# Minibinder mutations at the surface of a PAS fold protein

The target was a PAS fold-containing protein from Promicromonosporaceae.

Target sequence: MPTGTTVSAEPSGLRSPRLVGSYRLDLASGLWTWSDAVYLLHGFEPHEVVPTTDLVLAHTHPEDRDDVRVALTAARAGGAFSSVHRVVTARRRELTVALVGSVRTGAETGPDEATGFFLDLTAAVAERARDRAAADIRAAATSRGVIEQAKGVLSVVYDVEIDGAFELMRTASNDHNVAVRELSRVIVDVAHRRDVDRRAALDLVLGGGRG

Starting binder sequence: MKEFTYLYLRNKDGNIGFAGISKDEPELATLFDVSGYASAGYFPKREIEEYASEIIELTWEEAQEEVKKYLSK

Folding the sequences together gives this model.
């Protein structure tokens, strides 16, 4: 049973469905009608407040308010509209949401009603940010690996301590205006060659190209 | 599901406010939207009563209508 586990009835890691809530906006009055889900997304109980455009903007992150105000104002021109922005809930939690909608245009009245959805994108955005950070960490680790390999190569070829090998690399990096990582790749490539005098080739890599 | 009653509020400066009061927690009010107040906030009912010079109880339908009247000004 759910009460016997460490997770809720909707476990976050297994099923973290986006919270989707529908709304209607009367463009003439500015009065919103929210489904229960839109109330809950904003941190309210259903019918706890009477939702208005000012309330929606007040619960929009201050940095995003002007963009949302513009999007809602542009909705009066008709058609579809959308905004991706941060909501600050009544419980002071920050969410990333998409507000999407379409405007009904009456033949005689013009634009009179918007309908659409709030979509809670917070989990999806956080997941992508974690994936991006993991990729950056892997790239950094790969770069560190080739630098360590280059230090090993130079320490053996020039019979110097690892720190001394690194200083040779730093000097050559500065002299050639080449990133240490790129220089390291060249050094490792030379070390893998079977058809060259490695010492002579590395002498060139470290000393050549000085400008 | 909580049931709410609502207050129409006027302060001494003439500013209009609205509050929702849960029947389950009648000592707390959710002050929301209107003149000069942008975001919803939770306040002890007694603080609302000390601030307001006029208080009228509303149903949900009456609160919606009063907010609509305010917005059409």

All structures and effects on binding were computed rather than measured.

## The binder's strands and second helix

In step 1, provided Y6F and V67I were present, the binder's predicted hold on the target loosened sharply. Y6, on strand 1, had hydrogen-bonded to the backbone of target H47, and V67, on helix 2, had rested against target V50. Phenylalanine lacks the hydroxyl for that bond, and isoleucine needs more room than valine. Either could have mattered, but the variant could not be placed reliably, and the starting design remained the running best.

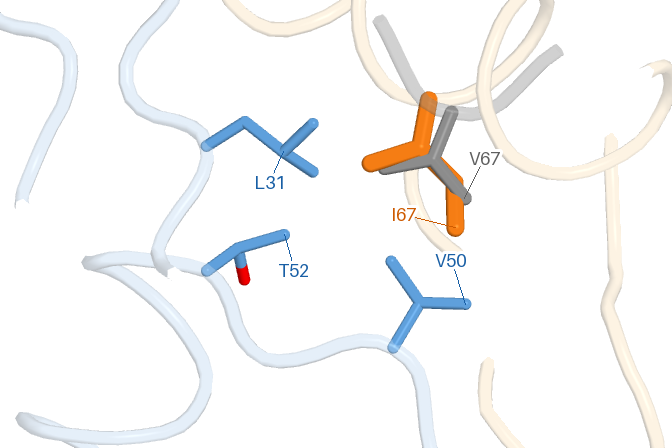
V67I near target L31, V50 and T52, with the variant overlaid on the earlier pose (old side chain gray, new one orange, target residues blue). Dashes in these pictures mark polar contacts in a single prediction; a bond that most other predictions lack is treated as absent in the text.

Introduced into the binder in step 2, F32I and K68L gave a predicted affinity that was severely compromised. F32, on strand 3, had covered target V49 and V50, while K68, on helix 2, had leaned on target S29. With no trustworthy pose, the cost of losing the ring could not be separated from that of losing the lysine. Both mutations were dropped.

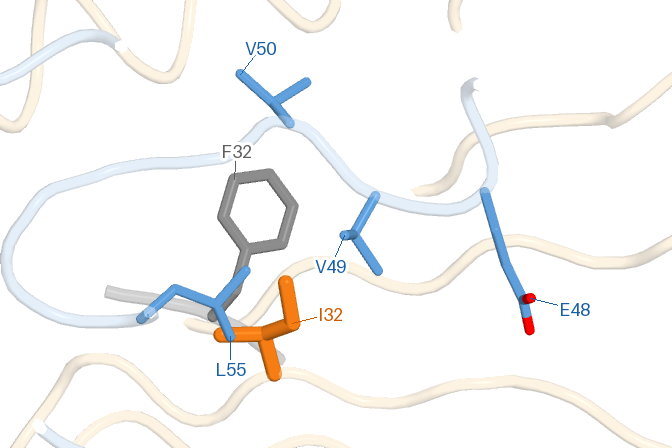
F32I beside target E48, V49, V50 and L55.

## The loop after strand 4, and helix 2

Step 3 put A40P on the binder: predicted binding went up against the running best, and the mutation was kept. In its loop, A40 had touched target F44 and made a backbone hydrogen bond to target H59, yet P40 made no lasting contact. The contacts therefore did not explain the gain. Proline restricts the backbone, so it may have favored a useful loop shape.

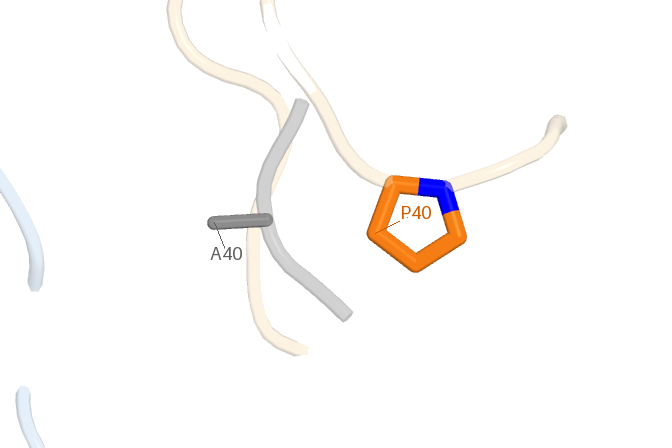
A40P, with the old binder overlaid on the new pose and no target residue near enough to draw.

With W60Y present in step 4, the modelled hold loosened, so tryptophan stayed. W60, on helix 2, had lain against target H47 and V50. Tyrosine kept both contacts and added a hydrogen bond to target Y39. The broader tryptophan ring was probably worth more here than the extra polar contact.

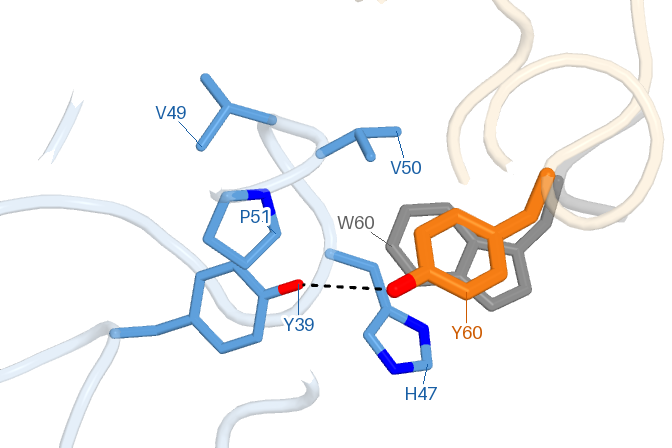
W60Y among target Y39, H47, V49, V50 and P51.

Introduced together in step 5, Y8K and Y42R improved the predicted affinity and were carried forward. Binder position 8, on strand 1, had no stable contact before or after. In the loop, Y42 had touched and hydrogen-bonded to target E48, whereas R42 sat near target R91, normally an unfavorable pairing of like charges. Binder K68 also gained a contact with target L31. These changes offered no clear explanation, and neither mutation could be credited alone.

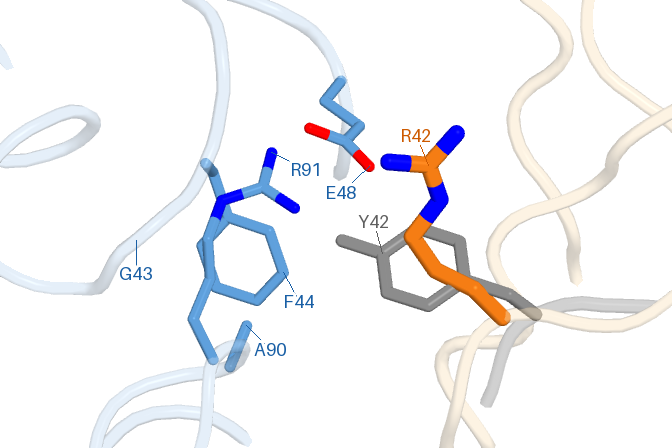
Y42R with target G43, F44, E48, A90 and R91.

## The binder's N-terminal region and helices

Step 6 placed F4Y and A63V on the binder: predicted binding was flat against the running best, and neither was kept. F4, on strand 1, had contacted target E45, H47 and E48. Y4 retained only the latter two, and binder K2 also lost touch with E45. On helix 2, V63 settled against target V50, which alanine had only grazed. The gain and losses may have cancelled, or each may have been minor.

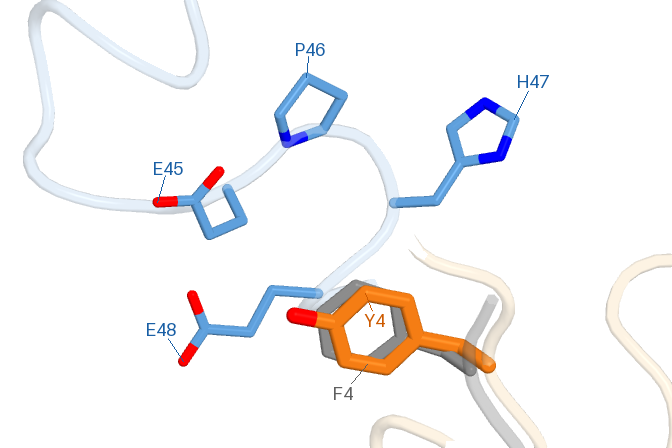
F4Y alongside target E45, P46, H47 and E48.

With the binder's E50D in place in step 7, the predicted hold stayed about the same, and the mutation was left out. This helix 1 position made no persistent target contact with either side chain, so shortening it while keeping its charge presumably changed little.

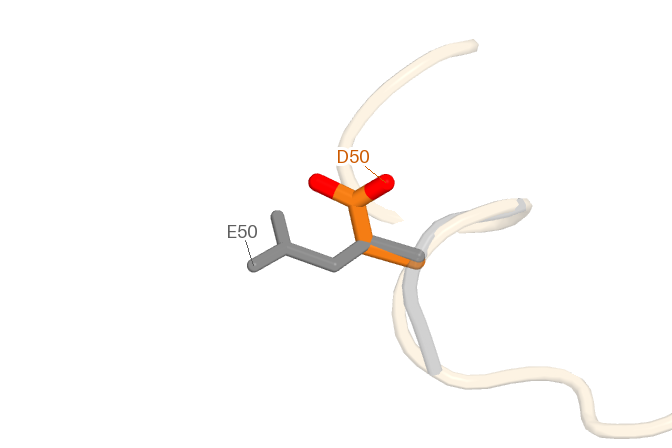
E50D, with the old binder overlaid on the new pose and no target residue near enough to draw.

Introduced in step 8, K2R conserved the predicted affinity and was not adopted. Both lysine and arginine at this loop position lay against target E45, suggesting that either long, positive side chain suited the acidic neighbor.

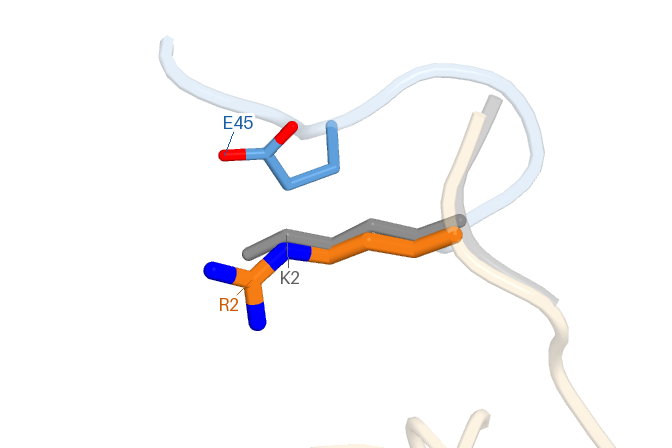
K2R next to target E45.

Step 9 put W60A and L71M on the binder: computed binding fell far below the running best, and the pair was discarded. A60 lost the tryptophan's contacts with target H47 and V50, and binder Q64 also came off V50. Further along helix 2, M71 reached target G30 and L31 in addition to T52, which leucine had already touched. Binder Y6 gained a contact with target V50, and binder S72 a hydrogen bond to target D54. Given step 4, the missing tryptophan was the likelier cause, though it was not isolated here.

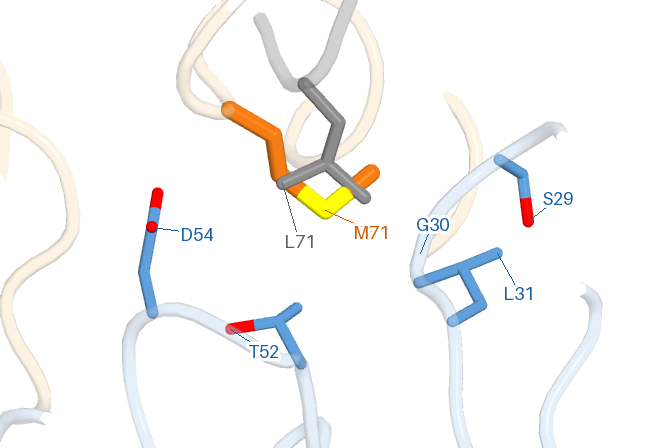
L71M near target S29, G30, L31, T52 and D54.

## The strands facing target E48 to V50

Once F32Y was present in step 10, the predicted hold loosened, and phenylalanine was retained. Y32 still covered target V49 and V50 and added a hydrogen bond to the V50 backbone, while binder W60 picked up target V49. Burying a hydroxyl means stripping water from it, and beside two valines the new bond may not have repaid that cost.

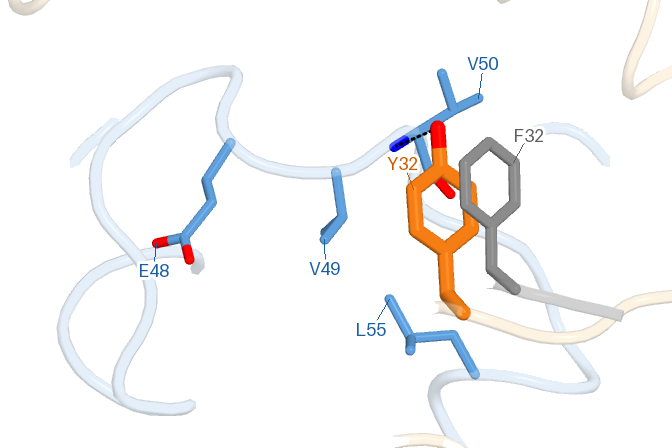
F32Y beside target E48, V49, V50 and L55.

Introduced into strand 2 in step 11, G17M and G20S gave an improved predicted affinity, and both joined the running best. G20 had only brushed target E48, but S20 hydrogen-bonded to its backbone. Binder position 17 had no consistent contact either way. The pose shifted: binder A38 met target F44, R42 was no longer close to target R91, and K68 left target L31. The new bond and the relief of charge repulsion were plausible contributors. Replacing two flexible glycines may also have steadied the strand, but the mutations were never tested separately.

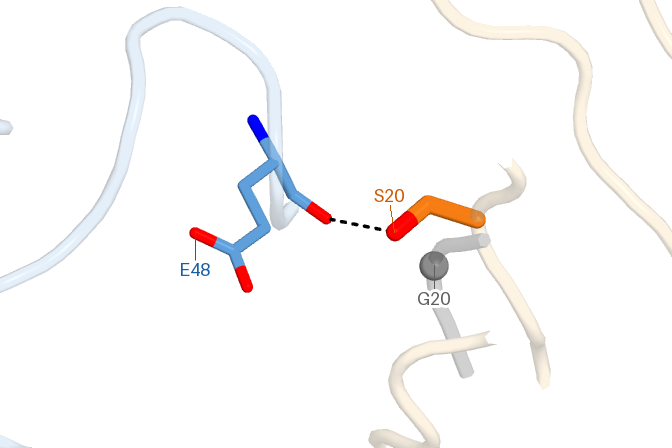
G20S next to target E48.

## The binder's lysines near target E45 and S29

Step 12 tried K2R on the updated binder: predicted binding was level with the running best. As in step 8, arginine simply took over lysine's contact with target E45, and K2 stayed.

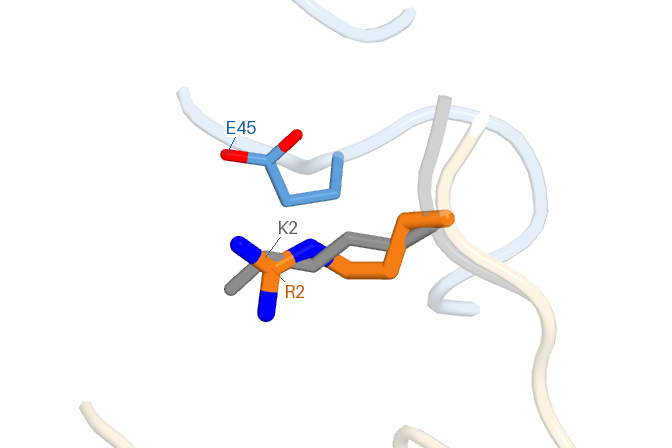
K2R beside target E45.

With K68L alone present in step 13, the modelled hold loosened greatly, and the mutation was rejected. K68 had rested on target S29, which leucine hardly reached. The long, flexible lysine probably suited this polar spot better than a shorter, branched hydrocarbon. This mutation could thus have contributed to the loss in step 2.

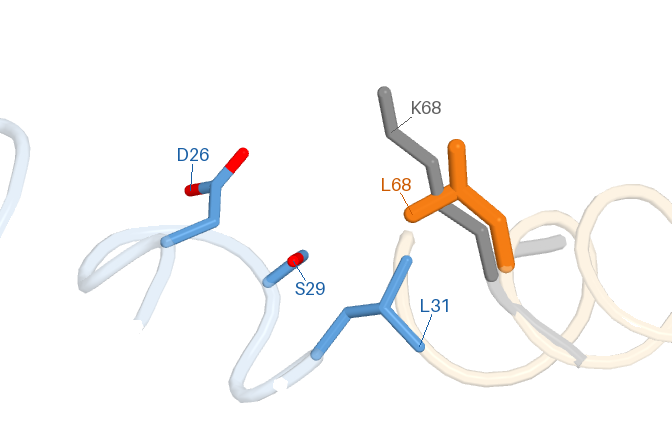
K68L near target D26, S29 and L31.

Introduced into the binder in step 14, I48V and K68L compromised the predicted affinity, though less severely than K68L alone, and were not kept. Binder position 48, on helix 1, made no regular target contact in either form. L68 now lay against target L31 instead of S29, and binder L71 picked up S29. That rearrangement may have softened the loss, but how I48V would have brought it about was unclear.

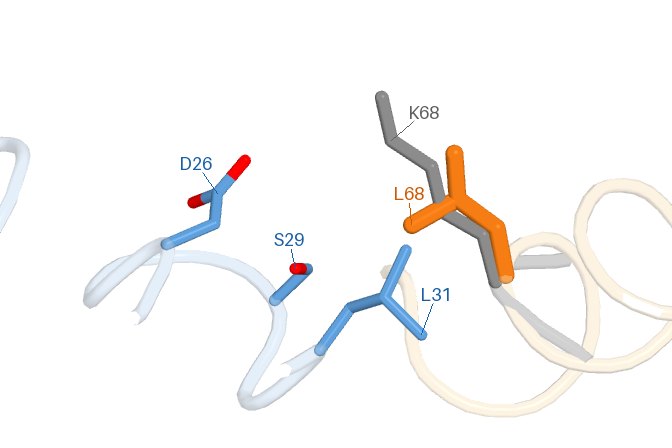
K68L with target D26, S29 and L31.

## The aromatic residues of strands 1 and 3

Step 15 put F4Y alone on the binder: predicted binding was about even with the running best, which stayed unchanged. Tyrosine again kept target H47 and E48 and gave up E45, suggesting that the ring's contact with E45 mattered little.

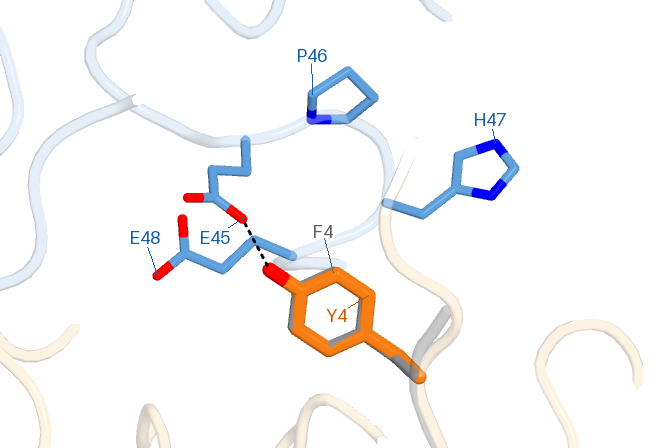
F4Y by target E45, P46, H47 and E48, with the old binder overlaid on the new pose.

When Y6F and F32L were present in step 16, the predicted hold weakened sharply, and both were dropped. F6 lost the hydrogen bond to the target H47 backbone and lay against target E48, V49 and V50 instead. L32 no longer held the two valines, and binder T30 came away from target E48. New contacts from binder Y37 to target A58 and binder K68 to target L31 did not compensate. The missing hydroxyl, the missing ring or both could have been responsible.

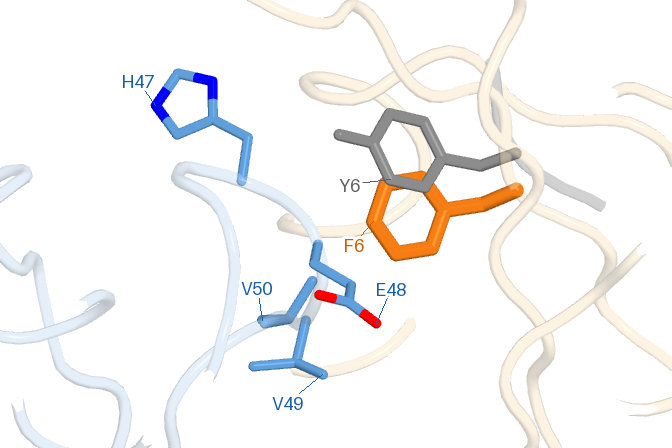
Y6F among target H47, E48, V49 and V50.

Introduced in step 17, F32P lowered the predicted affinity and was set aside. Proline kept target V49 but lost V50, and the pose moved. Binder R42 formed a salt bridge with target E48, while A38 lost target F44 and L71 lost target L31. Proline offers less surface than phenylalanine and lacks the backbone NH used in strand pairing, either of which might explain the decline.

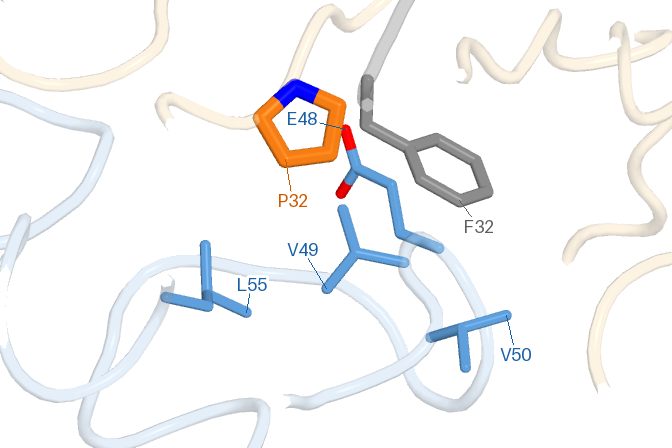
F32P beside target E48, V49, V50 and L55.

## The whole interface

The best design overall came from step 11. It carried Y8K, G17M, G20S, A40P and Y42R, had a confidently modelled interface, and was predicted to bind far better than the start.

Final binder sequence: MKEFTYLKLRNKDGNIMFASISKDEPELATLFDVSGYASPGRFPKREIEEYASEIIELTWEEAQEEVKKYLSK

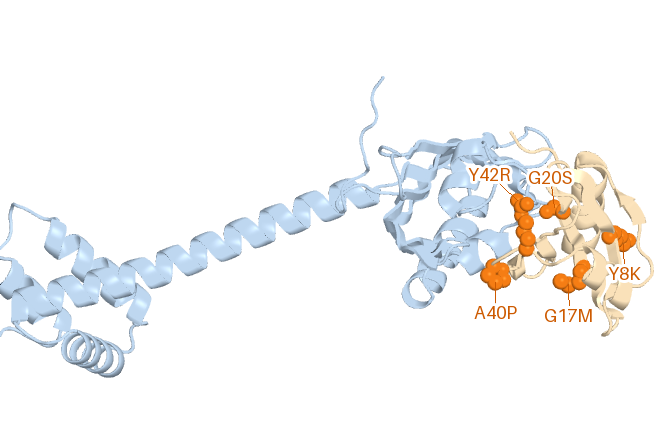
The final complex, with the target pale blue, the binder pale orange and side chains that differ from the start as orange spheres.

The predictions favored a binder that covered target H47, V49 and V50 with large aromatic side chains, specifically phenylalanine at 32 and tryptophan at 60, with binder Q64 and V67 also against V50. Around this patch, binder hydroxyl residues supplied hydrogen bonds: Y6 to the target H47 backbone, S20 to the E48 backbone and T30 to E48. At the edges, the predictions preferred lysine to leucine at 68 against target S29, while binder L71 met target L31 and T52, and A38 met target F44. They also favored proline at 40 despite its lack of lasting contact, and supported Y8K with Y42R and G17M with G20S as pairs.

The conservative swaps at binder positions 2, 4 and 50 made little predicted difference. The mutations to avoid were K68L and those that shrank F32 or W60 or turned either into tyrosine, even for an extra hydrogen bond. Y6F was also suspect, although it only ever appeared alongside another mutation.